Researcher: What is the target, and where is the site?

Modeller: It is an HPt domain-containing protein from Fusobacterium ulcerans. The site is mostly helical, mixing hydrophobic and charged side chains.

Researcher: The target sequence is: MNYKEVLKEHGTDIEVTLLRFCQDEKLYKRFLERFFRGENVERIREICKDEKYQELEIATHTYKGVCGNLGLSKLQKYFEEIREKIRKENYENLEELIEKALKEKKELGEALEKSRDWY

The binder starts as this nanobody: EVQLVESGGGLVKPGGSLRLSCAASGFTGGPFLEAWFRQAPGKEREFVSAIFYVNEIVYADSVKGRFTISRDNAKNSLYLQMNSLRAEDTAVYYCAASHDLGSDGVYFYWGQGTLVTVSS

Here is the predicted structure of the unmutated complex.
């Protein structure tokens, strides 16, 4: 599968997303690589364990926005849900939700690296 | 209502400098991608530079070392300092920004453009 097919399988509207980047696939891949390899998103696990909920809200708000720009709709929804739970002071199952988000990030990142045209 | 208004374009000789400005209004929450694009006559719009993510700055290879993107949060403005201008930089320059509307999704907005002409 090429990288666009991988993204479609994970919920990305690739046509809308690439229009945002003026069809510049090299630029889009560069931003994707920075998100999947360059950013320590996994730090939210420790932030949550340390009960730093204000910091967690800020991080998840940032990652929601980044995922929205990149068209990563499934991840965007996870970060929105995490953020909404924090804003309501509802910490029930928050760690489980974080692990679901990080699992999706890992699975999508690995699938992209295996795609035919990633590099 | 989200609005992006570019200014600072004009006529400049090769080797000269210009500073473009983009005034932003109507955003709820901070933009997560702020960018400059350009479109030369008869060509497709192409990427120039962006402030992506938190503070991740990206340049197109053709402008690296010559252009500098920056943001003034107090003025809610995005800037592009263009140095060592070349004829190939002649284009209409557009400011672009994303805006998160929550469950309504992320929208991408464009300004009207400002013309930069680099000519002898």
């Amino acid at each position: 599968m090429n990288y666009k097919e991988v993204l479609k399988e994970h919920g990305t509207d690739i046509e809308v997303t690439l229009l945002r980047f003026c069809q510049d696939e090299k630029l889009y891949k560069r931003f994707l690589e920075r998100f999947f390899r360059g950013e320590n998103v996994e730090r939210i696990r420790e932030i949550c364990k340390d009960e730093k909920y204000q910091e967690l809200e800020i991080a998840t708000h940032t990652y929601k926005g980044v995922c929205g720009n990149l068209g990563l709709s499934k991840l965007q929804k996870y970060f929105e849900e995490i953020r909404e739970k924090i804003r309501k002071e509802n910490y029930e199952n928050l760690e489980e939700l974080i692990e679901k988000a990080l699992k999706e990030k890992k699975e999508l990142g690995e699938a992209l690296e295996k795609s035919r045209d990633w590099y | 209502e989200v609005q992006l208004v570019e200014s600072g374009g004009g006529l400049v000789k090769p080797g000269g400098s210009l500073r473009l400005s983009c005034a932003a209004s109507g955003f709820t929450g901070g933009p997560f991608l702020e960018a400059w694009f350009r479109q030369a006559p008869g060509k497709e719009r192409e990427f120039v530079s962006a402030i992506f993510y938190v503070n991740e700055i990206v340049y197109a290879d053709s402008v690296k070392g010559r252009f500098t993107i920056s943001r003034d949060n107090a003025k809610n403005s995005l800037y592009l300092q263009m140095n060592s201008l070349r004829a190939e930089d002649t284009a209409v320059y557009y400011c672009a920004a994303s805006h998160d509307l929550g469950s309504d999704g992320v929208y991408f907005y464009w300004g009207q453009g400002t013309l930069v002409t680099v000519s002898s």

Modeller: Numbering runs sequentially along each chain, with no antibody scheme. All structures and binding effects here are computed, not measured.

Researcher: Binder Y53 rests on target V66, and binder F108 on target R20. What does Y53L/F108N do?

Modeller: It scores below the starting design, which stays as the working design. The mutant cannot be placed reliably on the target, so contacts offer no explanation.

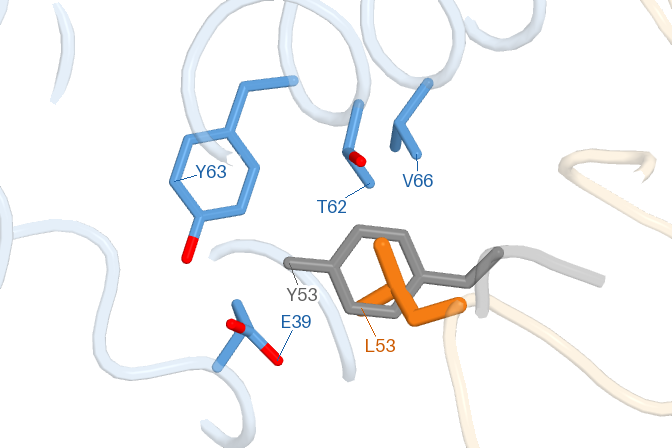
Y53L with target E39, T62, Y63 and V66, showing the old side chain gray, the new orange and target residues blue. The close-ups each come from a single predicted structure, whose polar contacts are dashed; the text follows the consensus of the predictions, so the two can differ.

Researcher: What about A50F, in CDR2? The alanine only grazes target F31.

Modeller: Computed binding is about level, so A50 stays. The ring reaches target L27 and F31, but binder E56 loses its packing against target R34, perhaps cancelling any gain.

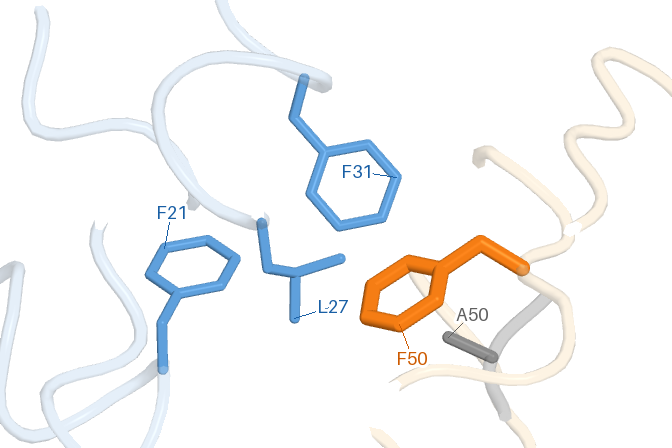
A50F with target F21, L27 and F31.

Researcher: And F52L/E56F? F52 touches target F31, V66 and L70, while E56 forms a salt bridge with target R34.

Modeller: The modelled interaction gets far stronger, and this becomes the working design. L52 meets target F21, F31, N69 and L70, and F56 spans target F31, R34, F35, E39 and V66. Covering this largely hydrophobic patch with a ring plausibly outweighs the salt bridge, though neither mutation is tested alone.

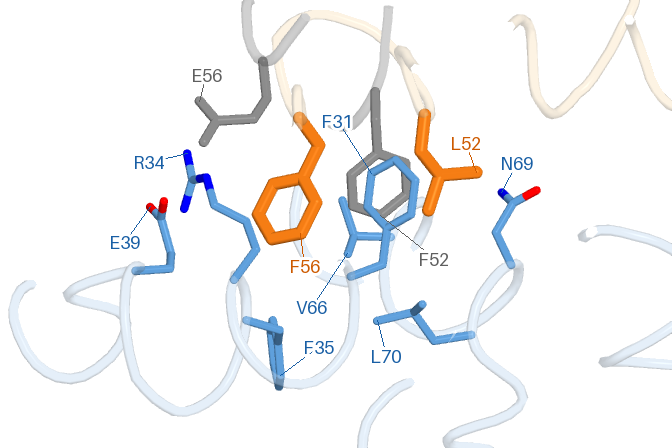
F52L/E56F with target F31, R34, F35, E39, V66, N69 and L70.

Researcher: Binder A50 and L52 now both lean on target F31. How does A50M/L52F fare?

Modeller: It is predicted to be harmful and is dropped. Both new residues still touch target F31, but the pose shifts, and binder L33 loses target F21 and F31. Together, the larger side chains may crowd the patch.

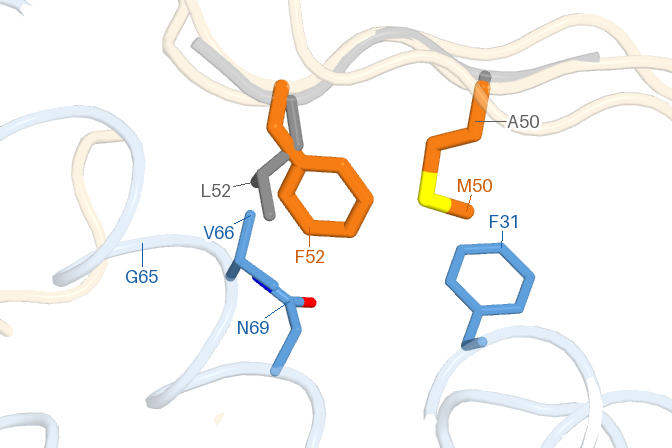
A50M/L52F with target F31, G65, V66 and N69, the old binder overlaid on the new pose.

Researcher: In CDR3, F108 now lies against target C22. What happens with F108L?

Modeller: Computed binding goes up, and the mutation is carried forward. Leucine keeps that contact, while in the binder's framework F37 gains target C22 and D24, and F47 gains target K26. A smaller side chain may let the framework settle closer.

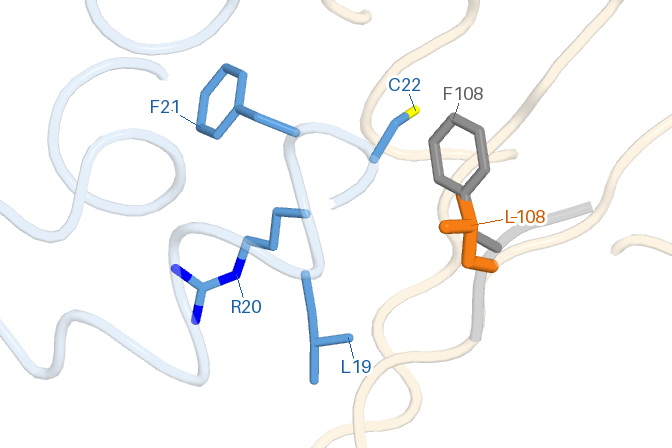
F108L with target L19, R20, F21 and C22.

Researcher: And V58I? The valine sits among target R30, F31 and R34.

Modeller: It scores far below the working design. Isoleucine adds target L27, but binder A50 loses that residue, binder F47 loses target K26, and binder K64 nears the similarly positive target R30. The space probably cannot take one more carbon without displacing neighbours.

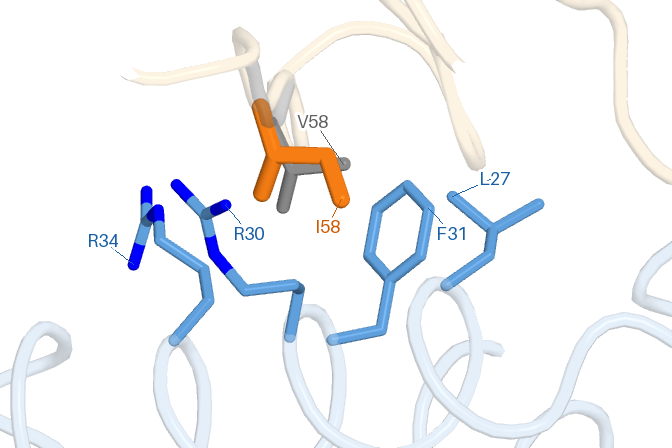
V58I with target L27, R30, F31 and R34.

Researcher: V58I/A96M changes that valine along with an alanine that just brushes target C22. What then?

Modeller: The pair is expected to reduce affinity sharply. M96 contacts target C22, but binder F47 and A50 lose the same contacts as before. Methionine apparently cannot offset the isoleucine.

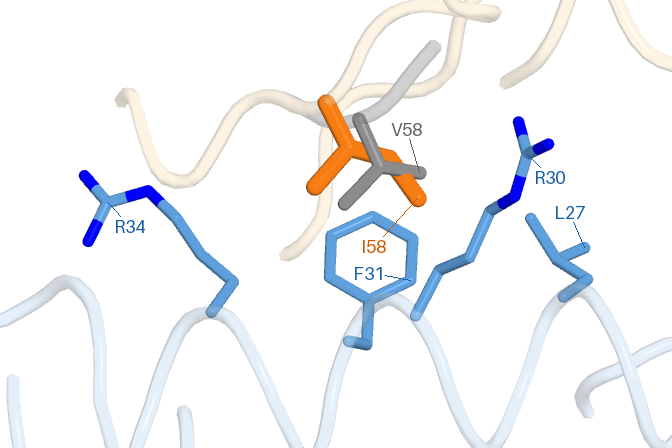
V58I from this pair, with target L27, R30, F31 and R34.

Researcher: What about Y53Q/L108I? Y53 currently touches target G65, and L108 target C22.

Modeller: It is predicted to be harmless, without enough gain to be kept. Q53 has no stable partner, while I108 touches target L19 and C22. The tyrosine may contribute little, and either aliphatic residue seems to fit at 108.

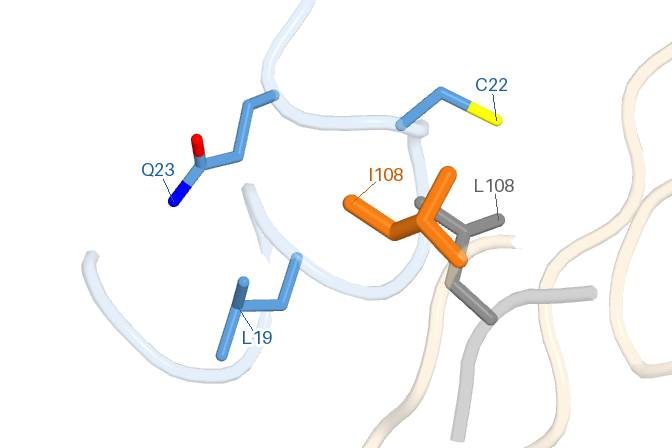
L108I with target L19, C22 and Q23.

Researcher: Binder A50 contacts target L27 and F31, and binder V54 target T62. How does A50V/V54K do?

Modeller: The modelled interaction gets much weaker. V50 keeps its partners, K54 finds no lasting one, and binder L33, F37 and F47 all lose contacts. Branching at 50 or the new charge at 54 could be responsible.

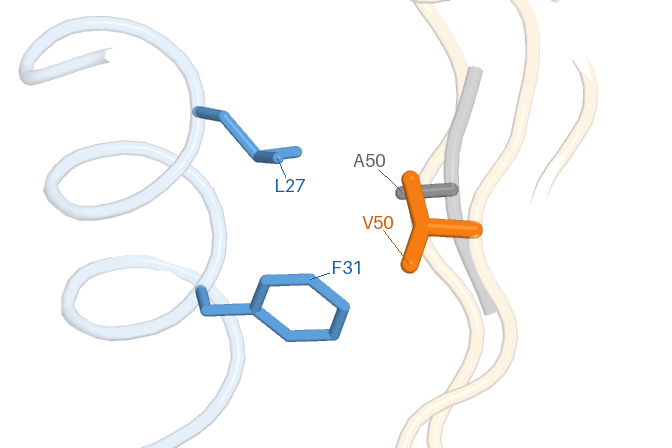
A50V with target L27 and F31.

Researcher: And L33W/V54F? L33, in CDR1, touches target F21 and F31, with V54 still on target T62.

Modeller: It scores about level, so the working design stands. W33 hydrogen-bonds to the target R20 backbone and meets target F21, C22 and L27, while F54 covers target H61, T62 and G65. Losses at binder F37 and F47 may offset these gains.

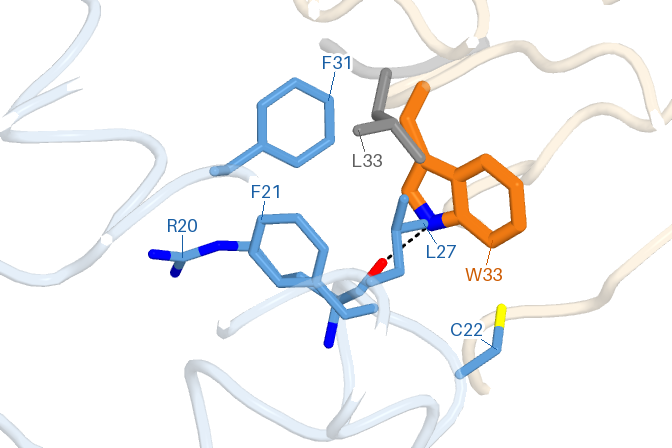
L33W with target R20, F21, C22, L27 and F31.

Researcher: Binder F32 rests on target N69, and binder S103 has no regular partner. What does F32T/S103G do?

Modeller: It is expected to enhance affinity, and both mutations join the working design. T32 lies against target R20, while G103 makes no lasting contact. Threonine may fit better, or glycine may relax CDR3, but the contacts do not settle it.

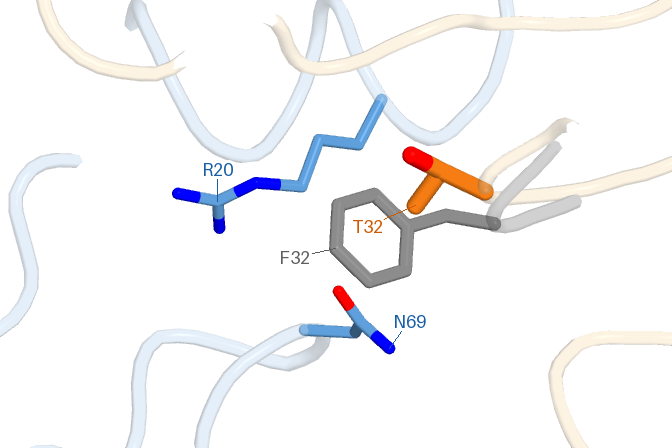
F32T with target R20 and N69.

Researcher: What of S98V/V106I? S98 touches target R20 and hydrogen-bonds to its backbone, and V106 contacts target L19 and R20.

Modeller: Computed binding hardly moves, and neither is adopted. The partners stay the same, but valine has no hydroxyl for the hydrogen bond. Added nonpolar surface, or a new backbone hydrogen bond from binder I57 to target R34, may compensate.

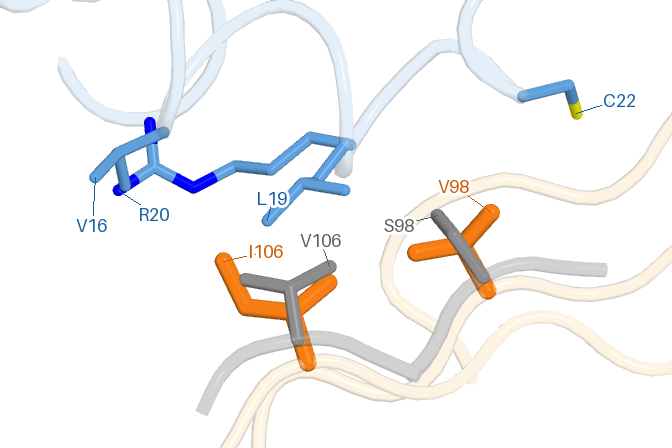
S98V/V106I with target V16, L19, R20 and C22.

Researcher: And D104G, where the aspartate has no consistent target contact?

Modeller: The modelled interaction is essentially unchanged, and D104 stays. Glycine finds no partner either, which probably explains it.

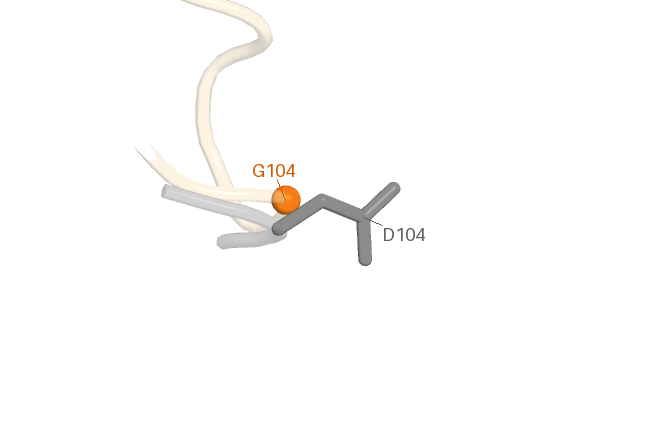
D104G, with no target residue near enough to draw.

Researcher: Binder Y53 now hydrogen-bonds to target H61 and touches target T62, while binder G103 is unengaged. How about Y53G/G103S?

Modeller: It scores about the same and is not retained. Neither new residue holds a target contact, again suggesting that the tyrosine is dispensable. Restoring serine without evident cost hints that F32T mattered more earlier, though this pair does not isolate that.

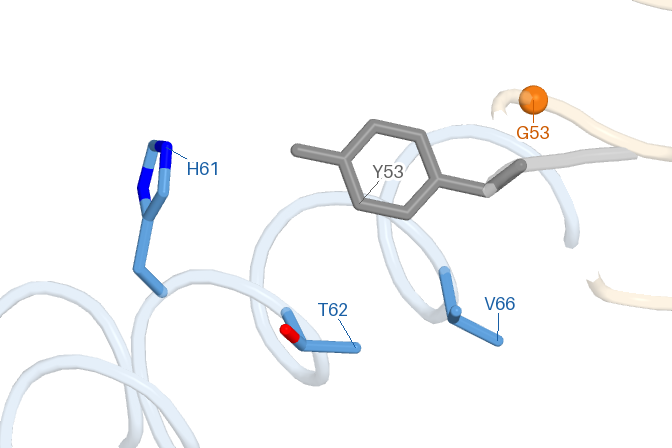
Y53G with target H61, T62 and V66.

Researcher: What does L33V/I51V do? L33 lies on target F21 and F31, and I51 skims target F31.

Modeller: It is predicted to be harmless, and the working design stays. V33 touches target R20 and F21, while V51 remains peripheral. Position 33 seems to accept several hydrophobic sizes.

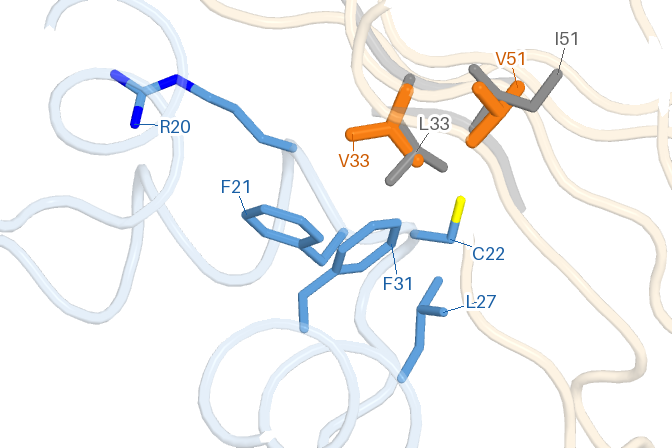
L33V/I51V with target R20, F21, C22, L27 and F31.

Researcher: And V58I/D100Q? V58 still meets target R30, F31 and R34, and D100 forms a salt bridge with target R20.

Modeller: Computed binding goes down steeply. Neutral Q100 scarcely reaches target R20, and I58 adds target L27 as binder F37, F47 and A50 lose contacts. V58I alone is enough for a large drop, so the salt bridge's worth is unclear.

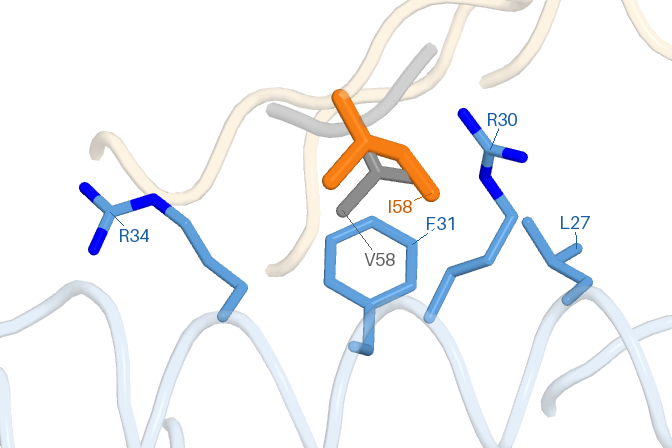
V58I from this mutant, with target L27, R30, F31 and R34.

Researcher: Binder G30, in CDR1, has no settled target contact. What happens with G30S?

Modeller: It scores level with the working design, so G30 remains. Serine also lacks a partner, suggesting this position lies outside the interface.

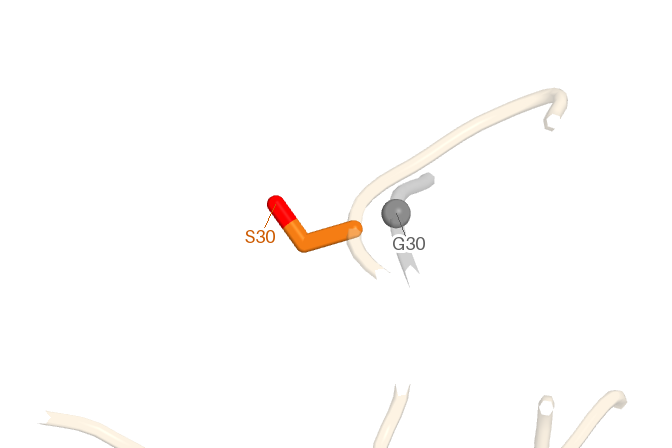
G30S, with no target residue close enough to show.

Researcher: How about L52W/I57G? L52 contacts target F21, F31 and N69, and I57 lightly brushes target F31 and R34.

Modeller: It is predicted to be very harmful. W52 adds target V66 and L70, and the G57 backbone hydrogen-bonds to target R34, but binder F56 loses target E39. Tryptophan may crowd the patch, or glycine may loosen CDR2.

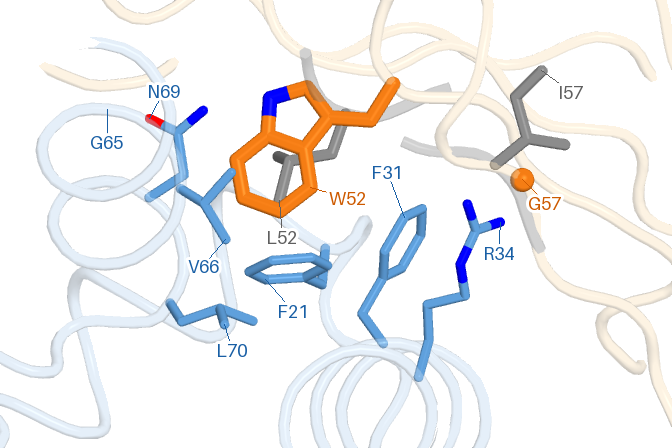
L52W/I57G with target F21, F31, R34, G65, V66, N69 and L70.

Researcher: Which design is best overall?

Modeller: The one carrying F32T/F52L/E56F/S103G/F108L, which scores far above the start and has a confidently predicted interface. Its sequence is: EVQLVESGGGLVKPGGSLRLSCAASGFTGGPTLEAWFRQAPGKEREFVSAILYVNFIVYADSVKGRFTISRDNAKNSLYLQMNSLRAEDTAVYYCAASHDLGGDGVYLYWGQGTLVTVSS

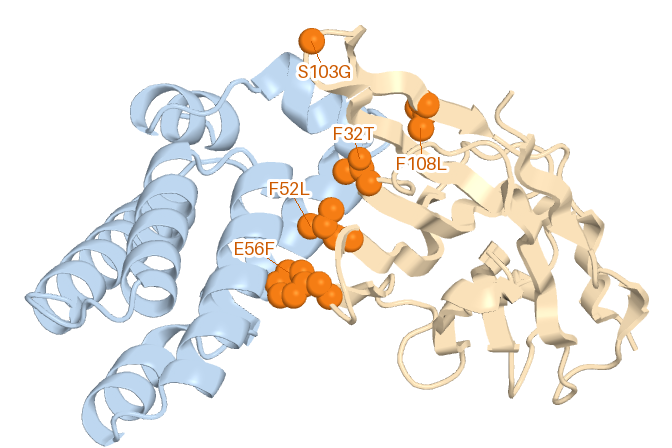
The final complex, with the target pale blue, the binder pale orange and side chains changed from the start as orange spheres.

Researcher: So what does this target want from a binder?

Modeller: The predictions favor a closely fitted hydrophobic cluster around target F31: leucine at binder 52 together with phenylalanine at 56, valine at 58, and support from A50 and L33. They prefer leucine to phenylalanine at binder 108, against target C22, with framework F37 and F47 on the adjoining surface. Binder T32, S98, D100 and V106 surround target R20, and binder Y59 and D61 make polar contacts with target R30, though their separate contributions are unresolved.

Binder positions 30, 33, 53 and 104 appear tolerant. The clearest thing to avoid is isoleucine at 58. The predictions also disfavor A50V/V54K and both pairs that put an aromatic back at 52, so reaching more target residues is no guarantee of stronger modelled binding.